# Fitting a minibinder to an isomerase, one mutant at a time

A histidine stands out on a surface helix of 5-carboxymethyl-2-hydroxymuconate isomerase, a ring among smaller proline and alanine side chains. This patch, together with a second helix and nearby loops, is the target of a 63-residue minibinder.

Target sequence: MPHLTIEYSNNLGTTLAPALLHAANEALMHTGQFQEADIKSRAIGFDHFAIGTADKARAFVAAKLSILGGRTAGTKREIAQALLAALETAIAADGLELQTSVEILDIDRDSYAKSHRQG

Starting binder: SAEAFRAQQRAAFRLAQFLLAEKRRMGGDPSFREFVDRHLRSWHARGLLDDDDYRAFRRRLAQ

Structure prediction before any mutation:
Amino acid sequence: MPHLTIEYSNNLGTTLAPALLHAANEALMHTGQFQEADIKSRAIGFDHFAIGTADKARAFVAAKLSILGGRTAGTKREIAQALLAALETAIAADGLELQTSVEILDIDRDSYAKSHRQG
Amino acid sequence: SAEAFRAQQRAAFRLAQFLLAEKRRMGGDPSFREFVDRHLRSWHARGLLDDDDYRAFRRRLAQ
């Protein structure tokens, strides 16, 4: 842990992923909550998406961060706000109505397993 | 706040450096070059890159 998944609408650009992943990982490192090498992030752009039913130019970026449980709600809010700010900085506005969200998900410590091979 | 804005400025600067390094790795792909151009213009318009930094990054993008 932490595991970050970013889903986005491809009308933001099919090459958005490197920018989002870099900005997000930097923000998570700067929280002081995580070791650099433990931050594992991935992103996927969707060619097929819908936001409501209106015929409008709309886009989304949705981030989910899975971290081991035990942090306070206040700490999780600070992490989410830092991550949200970093994502917003990384996205170029092109007249699209954009919704960006961050959700923190607790990993159950009793059912989490991990292996690390130094290589 | 002024502190938060300065943090955004630093983040934009570091991300610009990262994207220009990725441009080199991508072999100068035109769509990625256009993507970087859009971001530099957006950050400059938002005040996250000053004129000197913007011009320097634009020169690197053109290379």

Every structure and effect described here is computed rather than measured. Each mutant is built on, and compared with, the best design so far, called the incumbent. Mutated positions always belong to the binder, which meets the target with two helices.

## 1. S31G/R38K

On helix 2, Ser31 grazes target Thr15, and Arg38 brushes target Leu12, Ala92 and Asp94. Is S31G/R38K beneficial, detrimental or neutral?

Prediction: Neutral. Gly31 has no lasting contact, while Lys38 rests on target Ala92 and hydrogen-bonds to its backbone. The effects may be small or may cancel. The starting design stays.

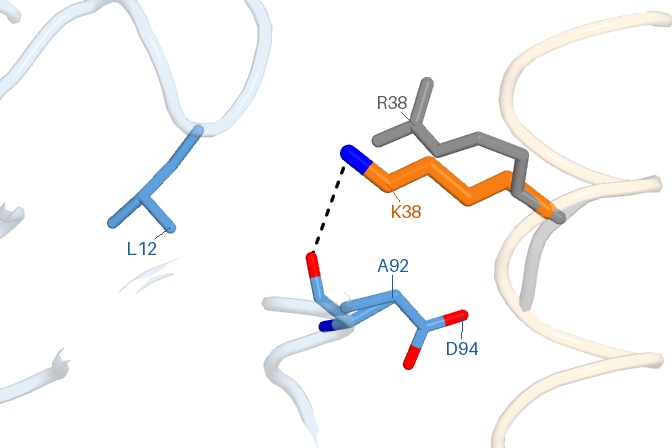
R38K near target Leu12, Ala92 and Asp94, with the old side chain gray, the new one orange and target residues blue. These views use one predicted model apiece and draw its polar contacts as dashes; the text counts only contacts that most of the models share.

## 2. F18I/H39N

Phe18, on helix 1, lies against target Pro18 and His22. His39, on helix 2, touches target Ala92 and hydrogen-bonds to the backbone of target Ala90. Is F18I/H39N likely to harm binding?

Prediction: Yes, likely harmful. The binder can no longer be placed reliably, and this pair alone cannot show which mutation is responsible.

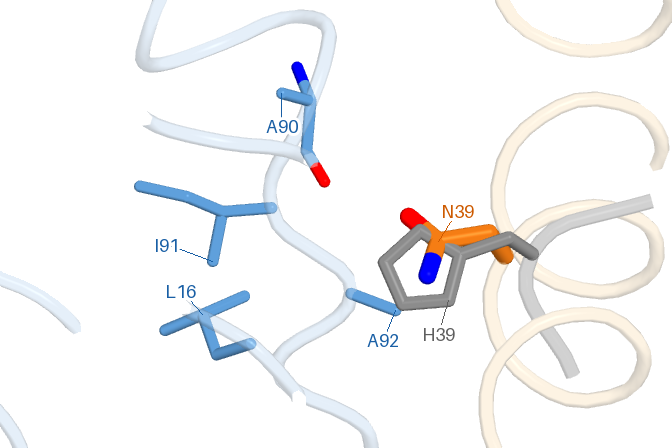
H39N near target Leu16, Ala90, Ile91 and Ala92.

## 3. F35M/A45R

On helix 2, Phe35 covers target Thr15, Leu16 and Ala19, while Ala45 has no regular partner. Does F35M/A45R give better affinity than the incumbent has?

Prediction: Yes, far better computed affinity, making this the new incumbent. Met35 keeps only the Thr15 contact, and Arg45 forms a salt bridge with target Asp94. Elsewhere in the binder, Gln8 hydrogen-bonds to target Thr89, the Ser31 backbone bonds to target Thr15, and Phe32 reaches target Pro18. The charge pair may drive the gain, or flexible methionine may let the helices settle better.

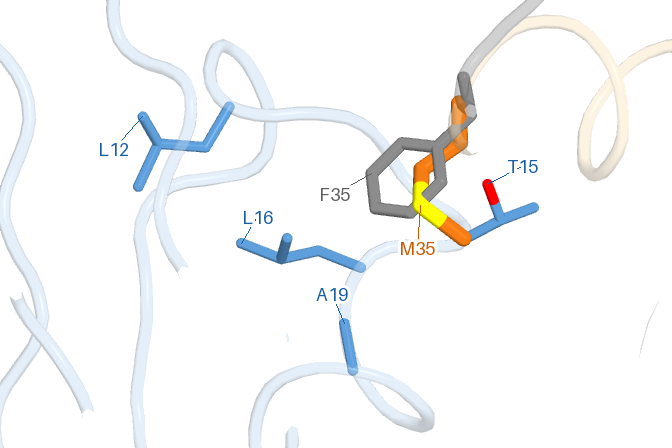
F35M near target Leu12, Thr15, Leu16 and Ala19.

## 4. F32Y

Phe32, on helix 2, now leans on target Pro18. Is F32Y likely to make the binder stickier?

Prediction: No, likely less sticky. Tyr32 only skims target Thr15, and the hydrogen bonds from binder Gln8 and Ser31 disappear. The added hydroxyl may push the ring off the nonpolar proline.

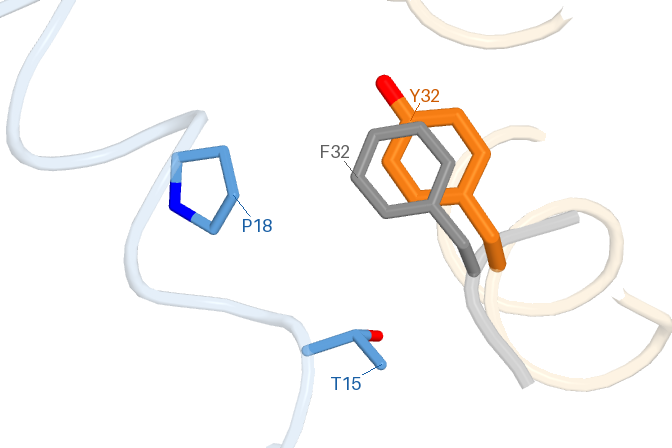
F32Y beside target Thr15 and Pro18.

## 5. F18I

Binder Phe18 still sits against target Pro18 and His22. Which label fits F18I alone: beneficial, detrimental or neutral?

Prediction: Strongly detrimental. No dependable bound arrangement emerges. Isoleucine is hydrophobic too, but its shorter, branched shape probably cannot replace a flat face laid against two target rings.

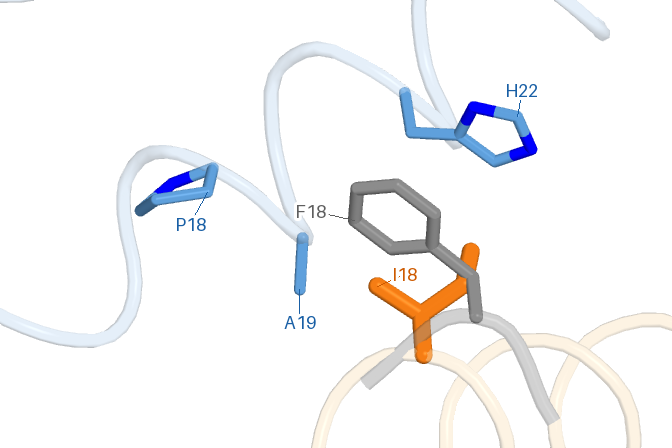
F18I beside target Pro18, Ala19 and His22.

## 6. F18K

Lysine puts a long, charged chain where Phe18 meets target Pro18 and His22. Is F18K likely to hurt binding?

Prediction: Yes, likely very harmful. The binder's placement is again uncertain, suggesting that length is no substitute for the aromatic ring.

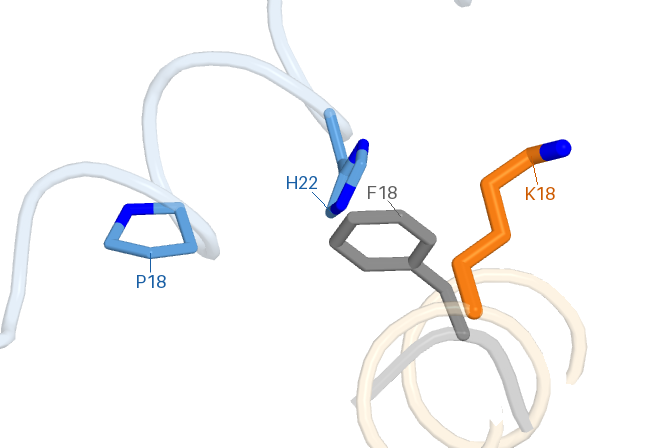
F18K beside target Pro18 and His22.

## 7. H39N

His39 bonds to the backbone of target Ala90 and rests on target Ala92. Does H39N alone improve on the incumbent's affinity?

Prediction: No, about equal affinity is expected, so the incumbent stays. Asn39 makes only glancing contact with target Ala90, Ile91 and Ala92. The histidine's hydrogen bond seems dispensable, which points to F18I as the problem in mutant 2.

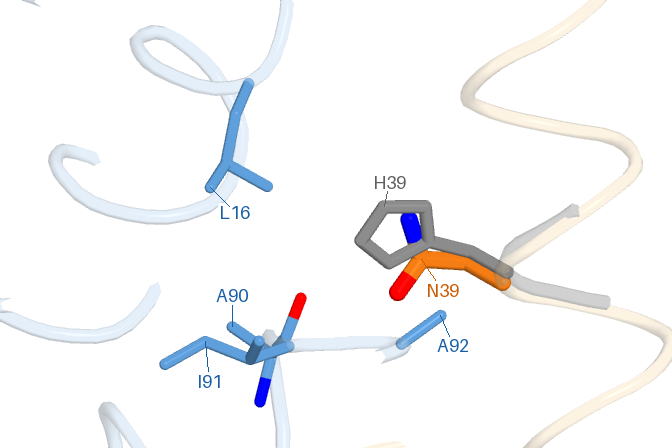
H39N with target Leu16, Ala90, Ile91 and Ala92.

## 8. R38Y/W43L

Arg38 lightly touches target Leu12, Gly13 and Ala92. Further along helix 2, Trp43 hydrogen-bonds to the backbone of target Thr89. Is R38Y/W43L likely to make a stickier binder?

Prediction: No, likely far less sticky. Tyr38 contacts target Ala92 and Asp94 and bonds to both backbones. Leu43 touches target Thr89, but its side chain cannot donate a hydrogen bond. Binder Leu15 also leaves target His22, and binder Ser31 loses its backbone bond. Removing the tryptophan is a plausible cause, though neither mutation is tested alone.

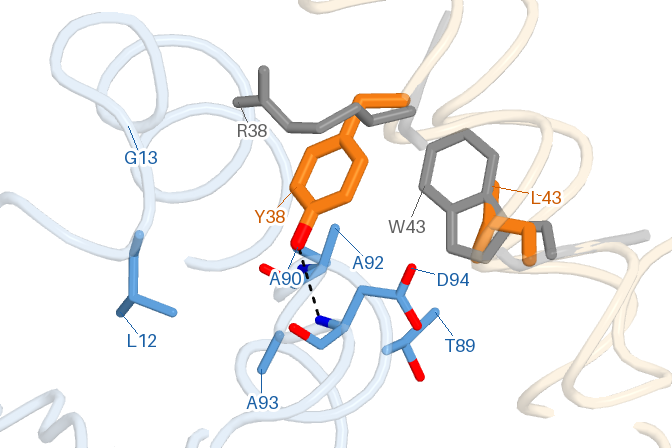
R38Y/W43L with target residues including Thr89, Ala92 and Asp94.

## 9. R38W/R45K

Arg38 has only faint contacts with the target's loops, whereas Arg45 pairs with target Asp94. Is R38W/R45K beneficial, detrimental or neutral?

Prediction: Detrimental. Trp38 settles against target Leu12, Ala92 and Ala93, but Lys45 hardly reaches Asp94. Lysine keeps the charge without arginine's length and forked tip, so the lost salt bridge may be the cost. The bulky tryptophan could also contribute.

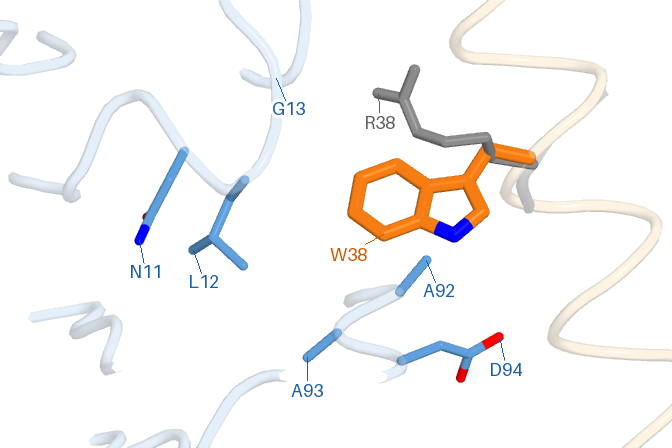
R38W with target residues including Leu12, Ala92 and Ala93.

## 10. F32L/M35Y

Phe32 rests on target Pro18, and Met35 on target Thr15. Is F32L/M35Y likely to harm binding?

Prediction: Yes, likely very harmful. Tyr35 covers target Thr15, Leu16 and Ala19, but Leu32 finds no stable contact. Binder Gln8 and Arg46 lose hydrogen bonds to target Thr89, as does binder Ser31 to target Thr15. Removing one ring and adding another a turn away may undo the fit gained in mutant 3.

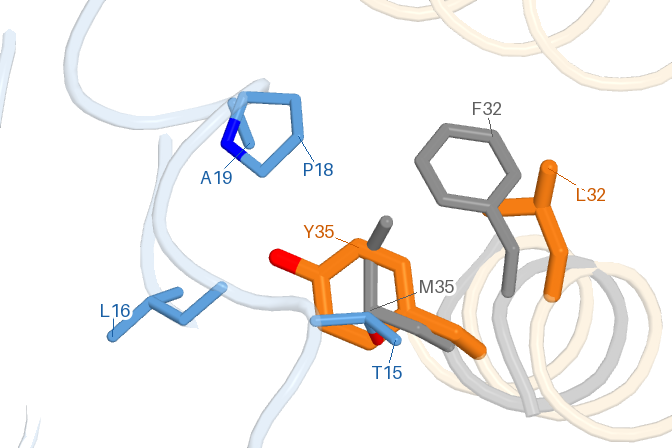
F32L/M35Y near target Thr15, Leu16, Pro18 and Ala19.

## 11. Q8A/S31E

Gln8, on helix 1, hydrogen-bonds to target Thr89, and Ser31 uses its backbone to bond to target Thr15. Does Q8A/S31E give better affinity than the incumbent has?

Prediction: Yes, better modelled affinity, and both mutations are carried forward. Ala8 just grazes Thr89, while Glu31 hydrogen-bonds to target Thr14. That bond could help, as could the helix-forming tendency of both new residues.

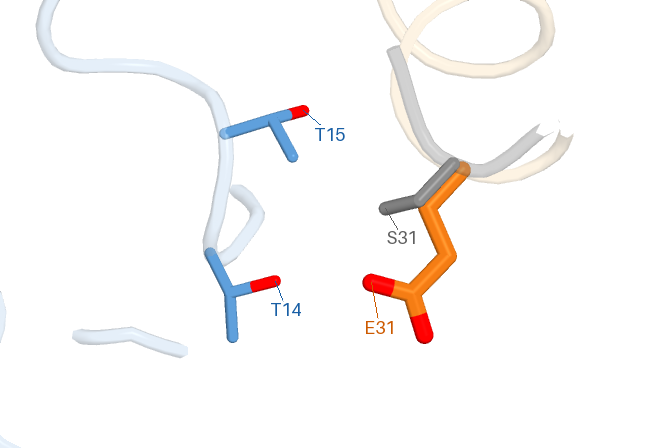
S31E beside target Thr14 and Thr15.

## 12. H39F

His39 still contacts target Ala92 and bonds to the backbone of target Ala90. Is H39F likely to make the binder stickier?

Prediction: No, likely much less sticky. Phe39 presses against target Leu16 and Ala92 with no hydrogen bond. Asparagine loses that bond harmlessly, so the likelier trouble is a larger, nonpolar ring beside polar backbone.

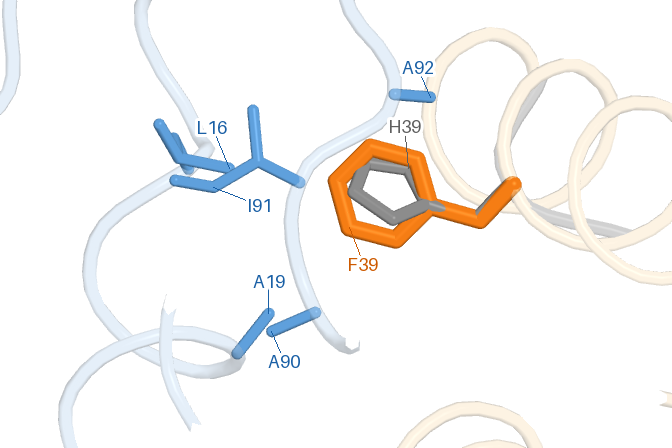
H39F with target residues including Leu16, Ala90 and Ala92.

## 13. F18Q

Glutamine offers an uncharged amide where Phe18 touches target Pro18 and His22. Is F18Q best called beneficial, detrimental or neutral?

Prediction: Strongly detrimental. As with isoleucine and lysine, no convincing complex forms in the model. Three different chemistries fare alike, so the missing ring is the probable explanation.

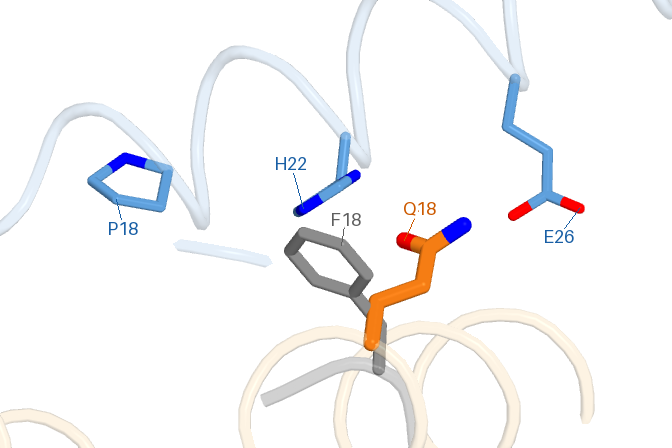
F18Q beside target Pro18, His22 and Glu26.

## 14. E31R

Glu31 hydrogen-bonds to target Thr14. Is reversing its charge with E31R likely to harm binding?

Prediction: No, likely neutral, and the incumbent keeps Glu31. Arg31 merely brushes target Thr14 and Thr15. Neither the negative charge nor its hydrogen bond appears essential, which weakens that explanation for mutant 11.

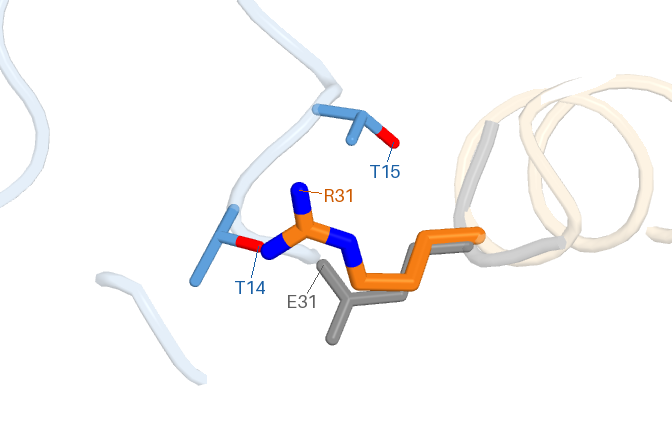
E31R beside target Thr14 and Thr15.

## 15. A12Q/R38W

Ala12, on helix 1, scarcely reaches target Thr89, and Arg38 skims target Leu12, Gly13 and Ala92. Does A12Q/R38W improve on the incumbent's affinity?

Prediction: No, poorer affinity is expected. Gln12 lies against Thr89, and Trp38 spreads over target Leu12 and Ala92 through Asp94. Binder Leu15 loses target Ala90. Two bonds to the target's backbone shift: binder His39 moves to Ala92, and binder Trp43 to Ala90, against which it also packs. These contacts do not clearly explain the loss, although every mutant with an aromatic residue at position 38 has fared worse.

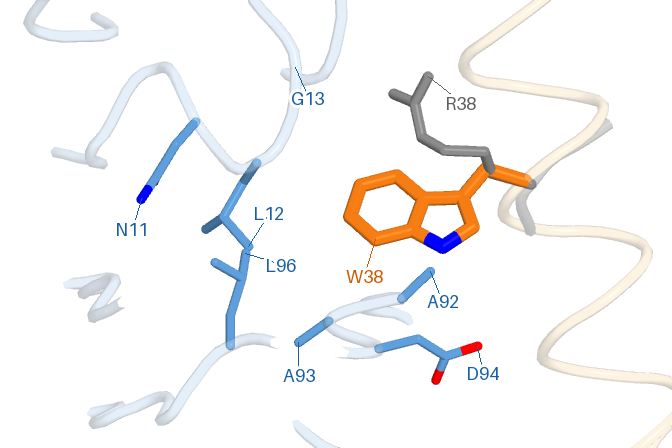
R38W with target residues including Leu12, Ala92, Ala93 and Asp94.

## 16. A12L

The methyl group of Ala12 makes only marginal contact with target Thr89. Is A12L likely to make the binder stickier?

Prediction: Yes, likely stickier, and it becomes the incumbent. Binder Leu12 nestles against target Thr89 and Ala90, probably filling space that alanine leaves open. Binder Met35 gains target Leu16, and the Glu31 backbone bonds to target Thr15. As in mutant 15, binder Leu15 gives up Ala90 and the His39 and Trp43 bonds shift, so those movements alone are unlikely to explain the gain.

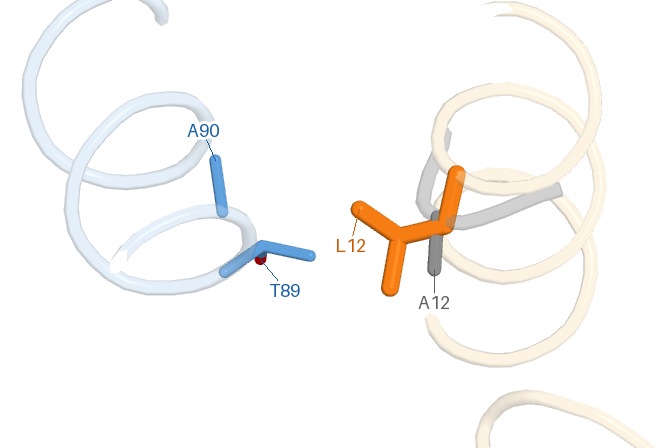
A12L beside target Thr89 and Ala90.

## The resulting design

The best design carries Q8A/A12L/S31E/F35M/A45R. It is predicted to bind far better than the start, with a confidently modelled interface.

Final binder: SAEAFRAAQRALFRLAQFLLAEKRRMGGDPEFREMVDRHLRSWHRRGLLDDDDYRAFRRRLAQ

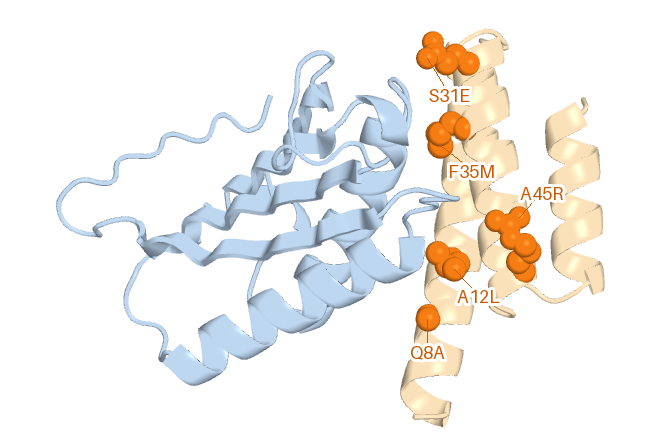
The final complex, with the target pale blue, the binder pale orange and side chains that differ from the start as orange spheres.

## What this target wants from a binder

On helix 1, the predictions favor phenylalanine at position 18 against target Pro18 and His22, and leucine at 12 against target Thr89 and Ala90. Binder Leu15 and Leu19 cover target Ala19, and binder Arg14 pairs with target Glu26, though these three are never varied.

On helix 2, they favor phenylalanine at 32 over target Thr15 and Pro18, and a compact polar residue at 39. Flexible Met35 and Arg45, which reaches target Asp94, are favored as a pair. Binder Trp43 and Arg46 donate hydrogen bonds to the target's backbone from Glu88 to Ala90, while position 31 accepts either charge.

The predictions argue against removing the ring at 18, adding a hydroxyl at 32 or placing phenylalanine at 39. Aromatics at 35 or 38, leucine at 32 or 43, and lysine at 45 also look unfavorable, but that evidence comes only from paired mutations.